Scientist: The target is the DUF3783 domain-containing protein from an Oscillospiraceae bacterium.

Target sequence: MKSHIRTIVTPKILFYGIEPGSPKGQALAELCRAQNILWEEVPSHRLGDPLGLLAGLSGFSPSAAPWEKETPAREAMVFCGLEEKTVRQLLSKMTQQSLQVELKAVMTAHNQKWPFGALLGELEKEHLALHQK

Starting minibinder sequence: NLSEEEILKSLAFEFIKEAKEEGYSIDDLDEMVKLAVKNKRIVDQYNKVYGPANEKKLRKYYFKLLVRQ

Computed backbone of the complex, before any changes:
Amino acid sequence: MKSHIRTIVTPKILFYGIEPGSPKGQALAELCRAQNILWEEVPSHRLGDPLGLLAGLSGFSPSAAPWEKETPAREAMVFCGLEEKTVRQLLSKMTQQSLQVELKAVMTAHNQKWPFGALLGELEKEHLALHQK
Amino acid sequence: NLSEEEILKSLAFEFIKEAKEEGYSIDDLDEMVKLAVKNKRIVDQYNKVYGPANEKKLRKYYFKLLVRQ
């Protein structure tokens, strides 16, 4: 007899810095709804939490301390557990509607351990490097 | 002082930038990966970080980076 909690990764998109009631927030929510994709906004007080915790994975704990590092003032979205085809289709539909989110990432086995705020910082650094030429 | 992973990412973004100038997009991922697997600098650096490269592994890696565009 062996008992084990079977973890099912429910696909979802985590948004940061996008006002839910804004036209952009509503348009993104509609795209998610039309594709039957779960989504939620990450509040600033959870920036210290691991990405995996925010995505609903087991084995992660909330941060014991508030996030005190500087955080980018940019919109972000992180794709968690979605199939590649679904991500490409969503990105295509965002382009068709002129919806741009500057910081984007997929959750991986590696970055799911990172505090969400640390992920945002890395994306900001990459964004600046990509757009300075 | 760059880590091996940072060096790989830099090479990969350079490759993506050049591909975008030639008209490639995330919809052309399969074609980009076929080019990347033939790029010795990329393959050698990938091998240092993750072990032997192949099309499947490079596809997963480049998909991740293309999303960040």

All structures and binding effects discussed here are computed rather than measured.

The first step puts valine in place of the binder's Phe63, which rests against target Glu84 and Val87 from helix 4. What happens?

Colleague: The swap is predicted to be strongly deleterious, and no reliable bound arrangement emerges. Valine may be too short to cover the surface beneath the ring. The starting design remains the parent, the best design so far, on which each step builds.

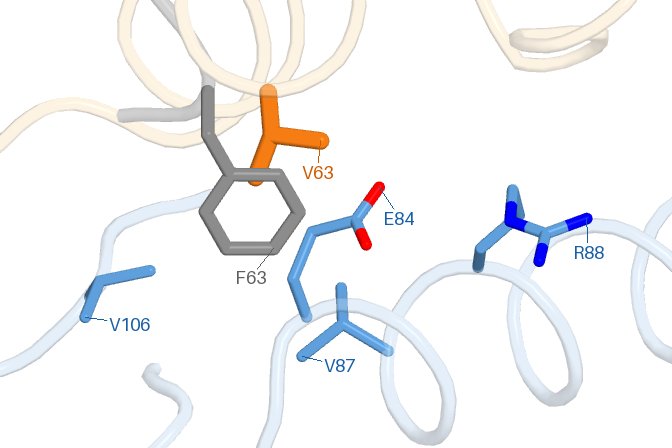
Valine in place of Phe63 near target Glu84, Val87, Arg88 and Val106, with the old side chain gray, the new one orange and target residues blue. Throughout, dashed lines are the polar contacts of just the one model drawn; the text goes by what most predictions agree on, which may be fewer bonds.

Scientist: Next come phenylalanine in place of Glu5, proline in place of Lys17 and threonine in place of Ile26. In helix 1, Glu5 grazes target His110 and Lys17 grazes target Lys133, while the loop residue Ile26 leans on target Arg88.

Colleague: Together they are computed to be highly unfavorable, leaving the binder's placement uncertain. Proline could disrupt helix 1, but the swaps' effects cannot be separated.

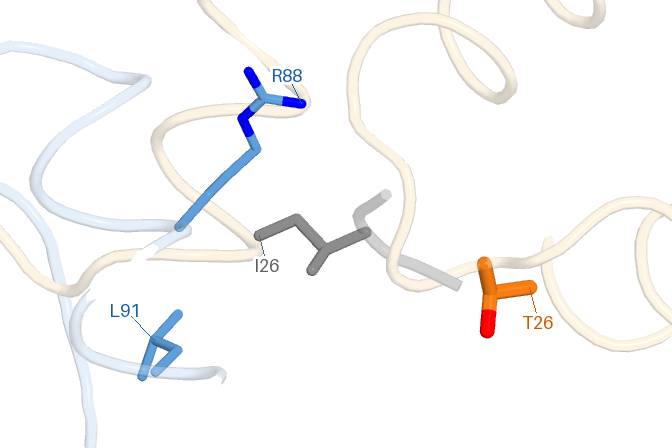
Threonine in place of Ile26, overlaid on the parent's pose, near target Arg88 and Leu91.

Scientist: What about tyrosine in place of Lys64, which lies in helix 4 against target Val106 and Thr108?

Colleague: That is predicted to be roughly neutral, so the parent keeps lysine. Tyrosine touches the same residues, suggesting that its ring simply stands in for lysine's hydrocarbon stem.

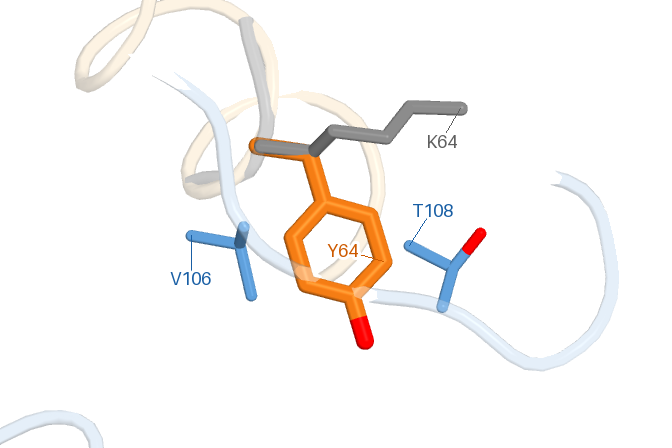
Tyrosine in place of Lys64 beside target Val106 and Thr108.

Scientist: Leu29, in binder helix 2, only brushes target Glu84. How does phenylalanine in its place fare?

Colleague: It is predicted to strengthen binding and joins the parent. The ring lies against target Glu84 and Arg88, probably covering their nonpolar stems better than leucine does. Binder Ile26 also reaches target Ser92, and binder Arg59 settles against Glu84. Meanwhile, binder Lys9 loses its salt bridge to target Glu122 and its packing against Glu126.

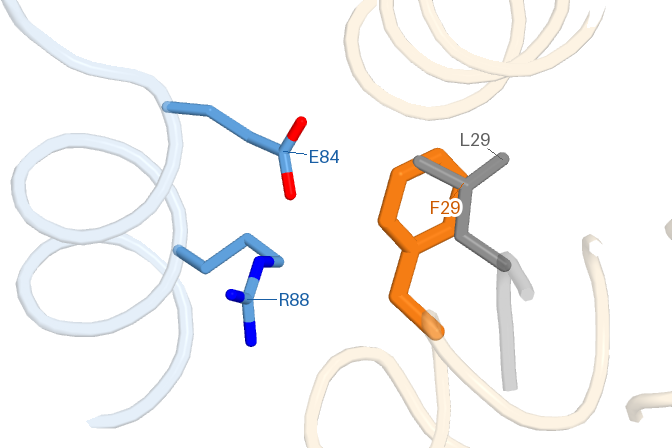
Phenylalanine in place of Leu29 beside target Glu84 and Arg88.

Scientist: Lys9, in helix 1, still has a salt bridge to target Glu126. What does histidine in its place do?

Colleague: The computed effect is unfavorable, so lysine stays. Histidine makes no lasting contact with the target. Being shorter and mostly uncharged, it is probably a poor partner for the glutamate.

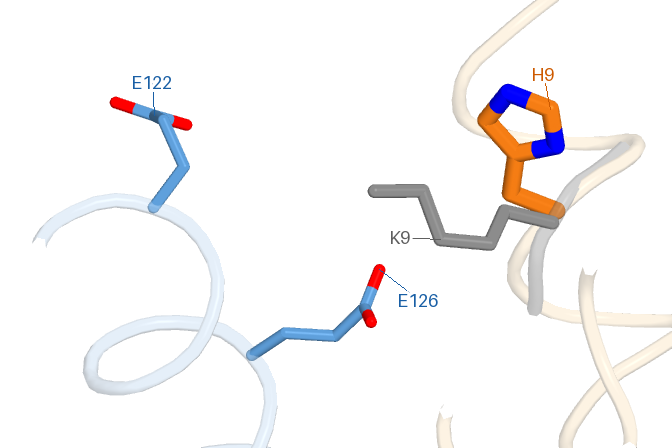
Histidine in place of Lys9 near target Glu122 and Glu126.

Scientist: The next step puts phenylalanine in place of Val67. From helix 4, that valine nestles against the target's strand residues Phe79, Lys104, Ala105 and Val106.

Colleague: This is predicted to weaken binding greatly, and no convincing complex forms. The valine seems to occupy a snug site with too little room for an aromatic ring.

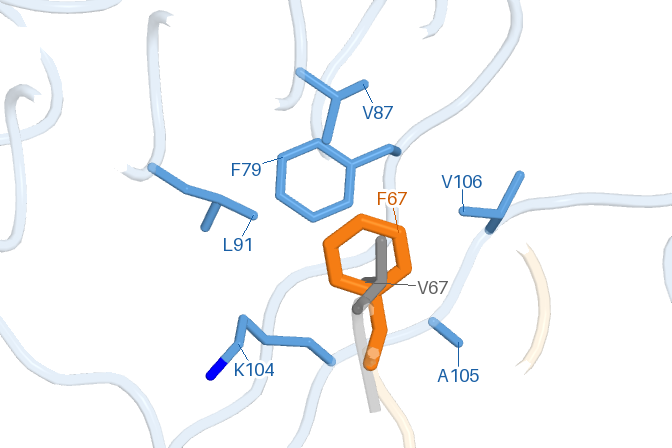
Phenylalanine in place of Val67 among target Phe79, Val87, Leu91, Lys104, Ala105 and Val106.

Scientist: Now take alanine in place of Lys9, isoleucine in place of Phe29 and threonine in place of Val67. On the target, the lysine pairs with Glu126, the ring covers Glu84 and Arg88, and the valine meets the strands.

Colleague: The combination is predicted to be severely deleterious, with no dependable docking. It removes a charge and a ring and brings a hydroxyl into a largely nonpolar site. Any of these could contribute.

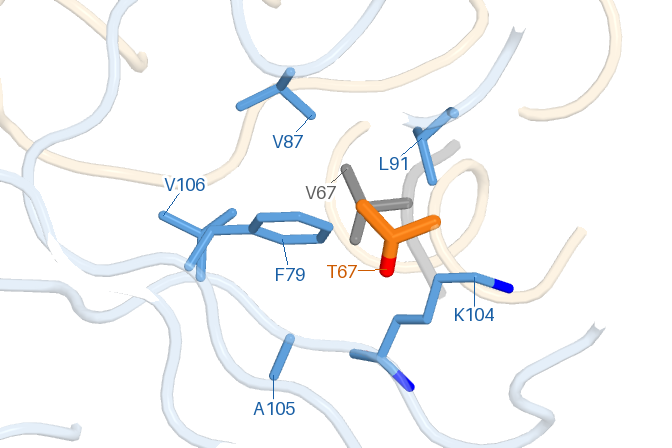
Threonine in place of Val67 among target Phe79, Val87, Leu91, Lys104, Ala105 and Val106.

Scientist: And tryptophan in place of Phe63, which in this parent touches target Glu84, Val87 and Arg88?

Colleague: It is computed to be very unfavorable. Tryptophan keeps the same neighbors, although binder Arg59 no longer presses against Glu84. The contacts hardly explain so large a loss; perhaps the bigger ring fits awkwardly.

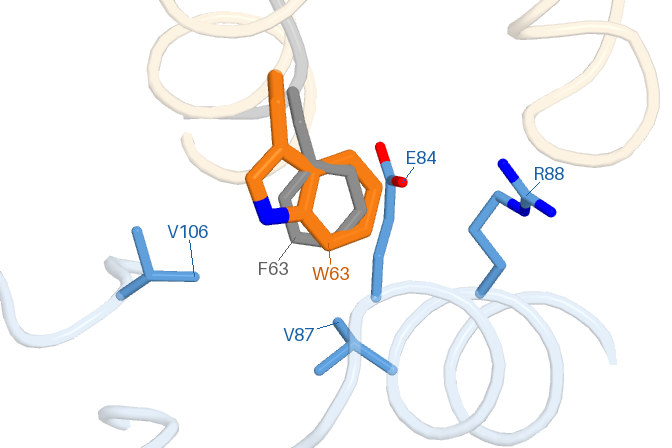
Tryptophan in place of Phe63 near target Glu84, Val87, Arg88 and Val106.

Scientist: Another step combines methionine in place of Ile26, tyrosine in place of Phe29 and glutamine in place of Phe63. Ile26 contacts target Arg88, Leu91 and Ser92. Both rings meet target Glu84 and Arg88, and Phe63 also meets Val87.

Colleague: Binding is predicted to weaken sharply, and the binder cannot be placed with confidence. Losing the ring at position 63 is a plausible cause, given the earlier swaps there, but this step doesn't isolate it.

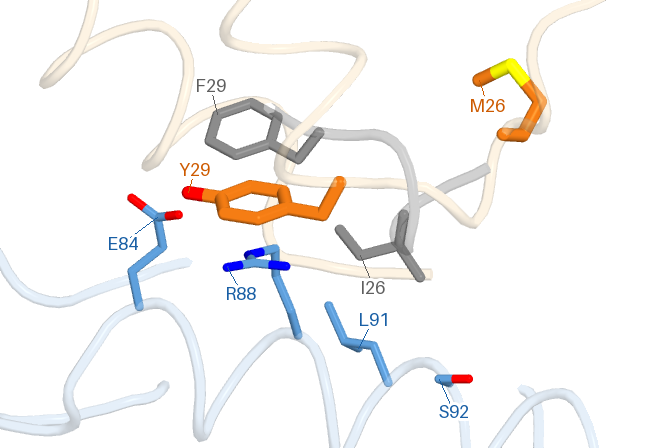
Methionine in place of Ile26 and tyrosine in place of Phe29, overlaid on the parent's pose, near target Glu84, Arg88, Leu91 and Ser92.

Scientist: Arg59, in binder helix 4, lies against target Glu84 and forms a salt bridge with it, but also sits near the target's positive Arg88. What about glutamate in its place?

Colleague: The charge reversal is predicted to be deleterious, so arginine stays. Glutamate still touches Glu84, but now brings negative charges together. That probably outweighs the gains elsewhere: binder Asp30 pairs with target Arg88, and binder Lys9 rests against target Glu126.

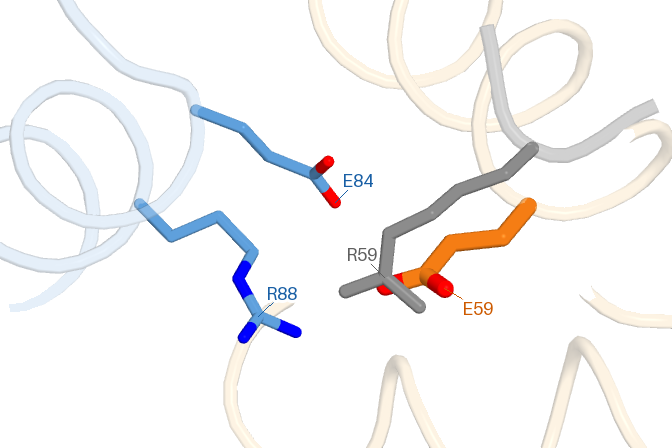
Glutamate in place of Arg59 near target Glu84 and Arg88.

Scientist: How about methionine in place of Phe29, the ring over target Glu84 and Arg88?

Colleague: That swap is computed to be unfavorable. Methionine keeps Arg88 but misses Glu84. The packing of binder Ile26 against target Ser92 and binder Arg59 against Glu84 also goes, though binder Lys9 regains its bridge to target Glu122. Since leucine also trails phenylalanine, a broad, flat side chain seems to suit this spot.

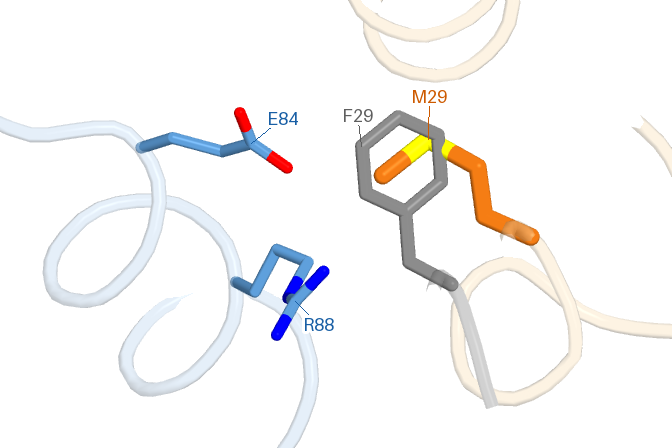
Methionine in place of Phe29 beside target Glu84 and Arg88.

Scientist: Next is lysine in place of Phe63, whose target neighbors are still Glu84, Val87 and Arg88.

Colleague: It is predicted to be highly deleterious, without a trustworthy bound structure. Lysine might in principle pair with Glu84, but it probably cannot replace the ring's fit, and its charge would lie near nonpolar Val87 and positive Arg88.

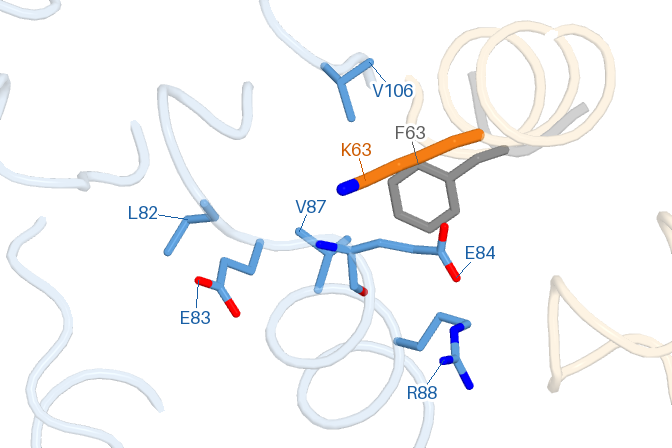
Lysine in place of Phe63, overlaid on the parent's pose, near target Glu84, Val87, Arg88 and Val106.

Scientist: In the current parent, Lys64 touches just Val106 on the target. What does isoleucine in place of Lys64 give?

Colleague: The swap is predicted to be beneficial and is carried forward. Isoleucine contacts both target Val106 and Thr108. Tyrosine reaches those residues in the earlier parent without a gain, so the advantage may come from isoleucine's compact, branched shape.

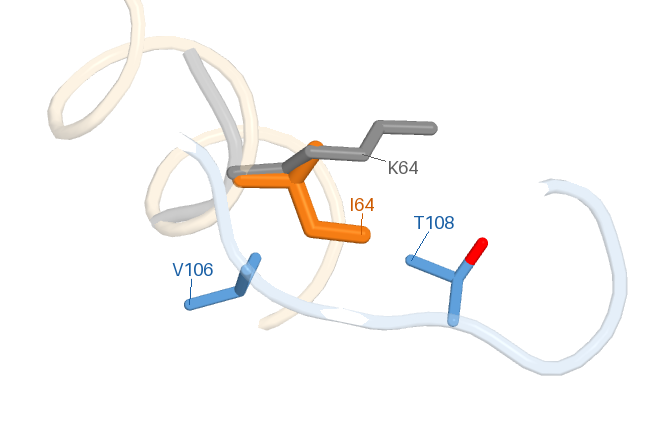
Isoleucine in place of Lys64 beside target Val106 and Thr108.

Scientist: Then come asparagine in place of Asp27, glutamine in place of Ile64 and proline in place of Val67. Asp27, in a loop, hydrogen-bonds to target Ser92. Ile64 meets target Val106 and Thr108, and Val67 sits against the target's strands.

Colleague: This set is computed to be strongly unfavorable, and no clear binding mode remains. Proline could distort helix 4, and glutamine gives up nonpolar surface, but no single swap can be blamed.

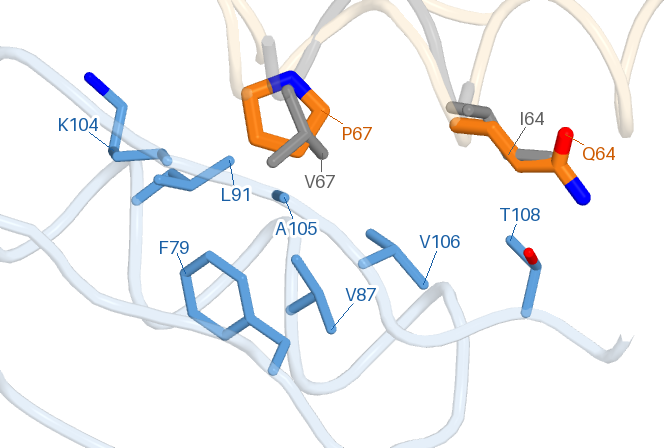
Proline in place of Val67 and glutamine in place of Ile64 near target Phe79, Lys104, Ala105, Val106 and Thr108.

Scientist: Arg68, at the end of binder helix 4, lies along target Ala105 and Leu123 and forms a salt bridge with Glu126. What happens with asparagine in its place?

Colleague: It is predicted to weaken binding substantially, so arginine is retained. Asparagine touches target Lys104 and hydrogen-bonds to its backbone and to Glu126. Those bonds apparently cannot replace a long stem that packs and a charged tip that pairs.

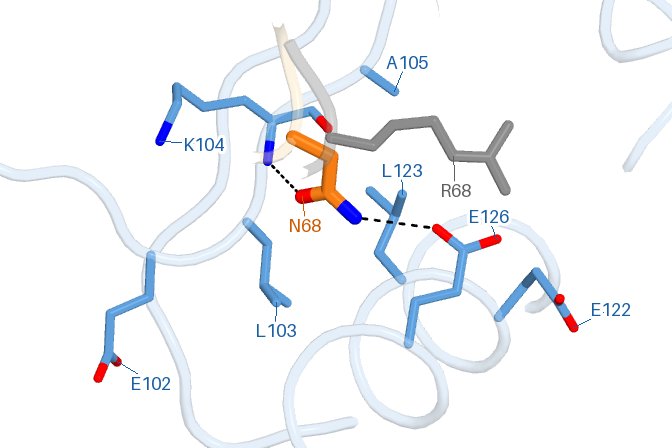
Asparagine in place of Arg68 near target Lys104, Ala105, Leu123 and Glu126.

Scientist: What about aspartate in place of Glu4, isoleucine in place of Val43 and leucine in place of Tyr62? These sit in binder helices 1, 3 and 4, respectively, and none consistently touches the target.

Colleague: Together they are computed to be favorable, and all enter the parent. The new residues make no persistent target contact either. Elsewhere, binder Lys9 gains packing against target Glu126, and binder Asp30 is no longer close to the like charge of target Glu84. A subtle shift in the binder's helices could be responsible, but the contacts don't establish that or show which swap matters.

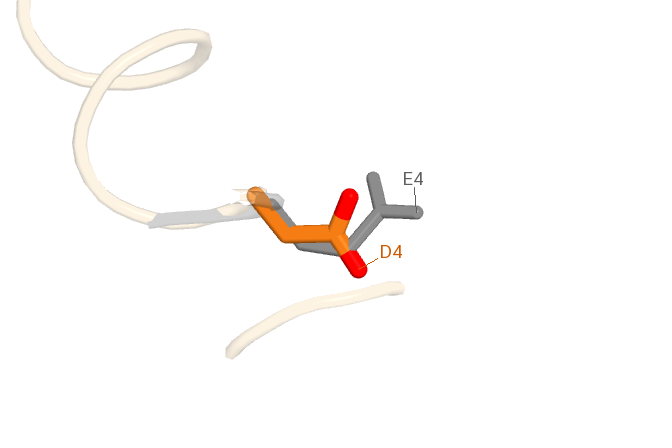
Aspartate in place of Glu4, with no target residue close enough to be drawn.

Scientist: Which design comes out best overall?

Colleague: This latest parent, which is predicted to be far more favorable than the start and has a confidently modelled interface. It carries Asp4, Phe29, Ile43, Leu62 and Ile64.

Final sequence: NLSDEEILKSLAFEFIKEAKEEGYSIDDFDEMVKLAVKNKRIIDQYNKVYGPANEKKLRKYLFILLVRQ

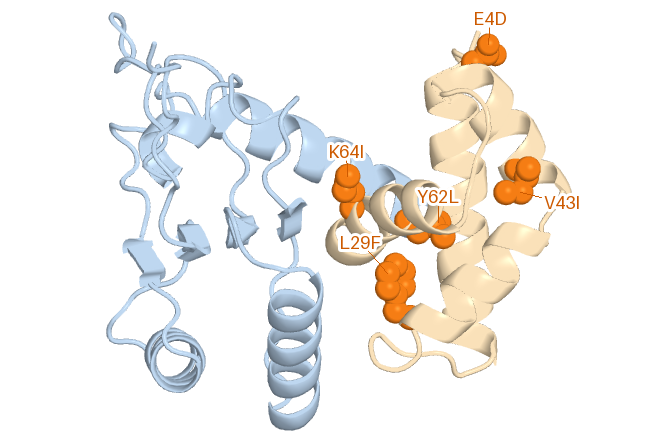
The whole final complex, with the target pale blue, the binder pale orange and side chains that differ from the start as orange spheres.

Scientist: So what does this target want from a binder?

Colleague: The predictions favor closely fitted nonpolar side chains flanked by positive charges. They prefer phenylalanine at binder positions 29 and 63, against the target helix bearing Glu84, Val87 and Arg88. They also prefer a small valine at 67 against the target's strands, and isoleucine at 64 over target Val106 and Thr108.

Around that center, they favor long, positive side chains: binder Arg59 for target Glu84, Arg68 for target Glu126, and Lys9 for target Glu122 and Glu126. Binder Ile26 and Asp27 meet target Ser92, and binder Phe13 and Gln69 meet target Leu130, though no step tests them individually.

The predictions argue against shrinking, enlarging or charging the binder's Phe63, putting a bulky ring at 67, trading Phe29 for a flexible chain, or removing the positive charges that face the target's glutamates. Proline in the helices also looks risky, although it appears only alongside other swaps.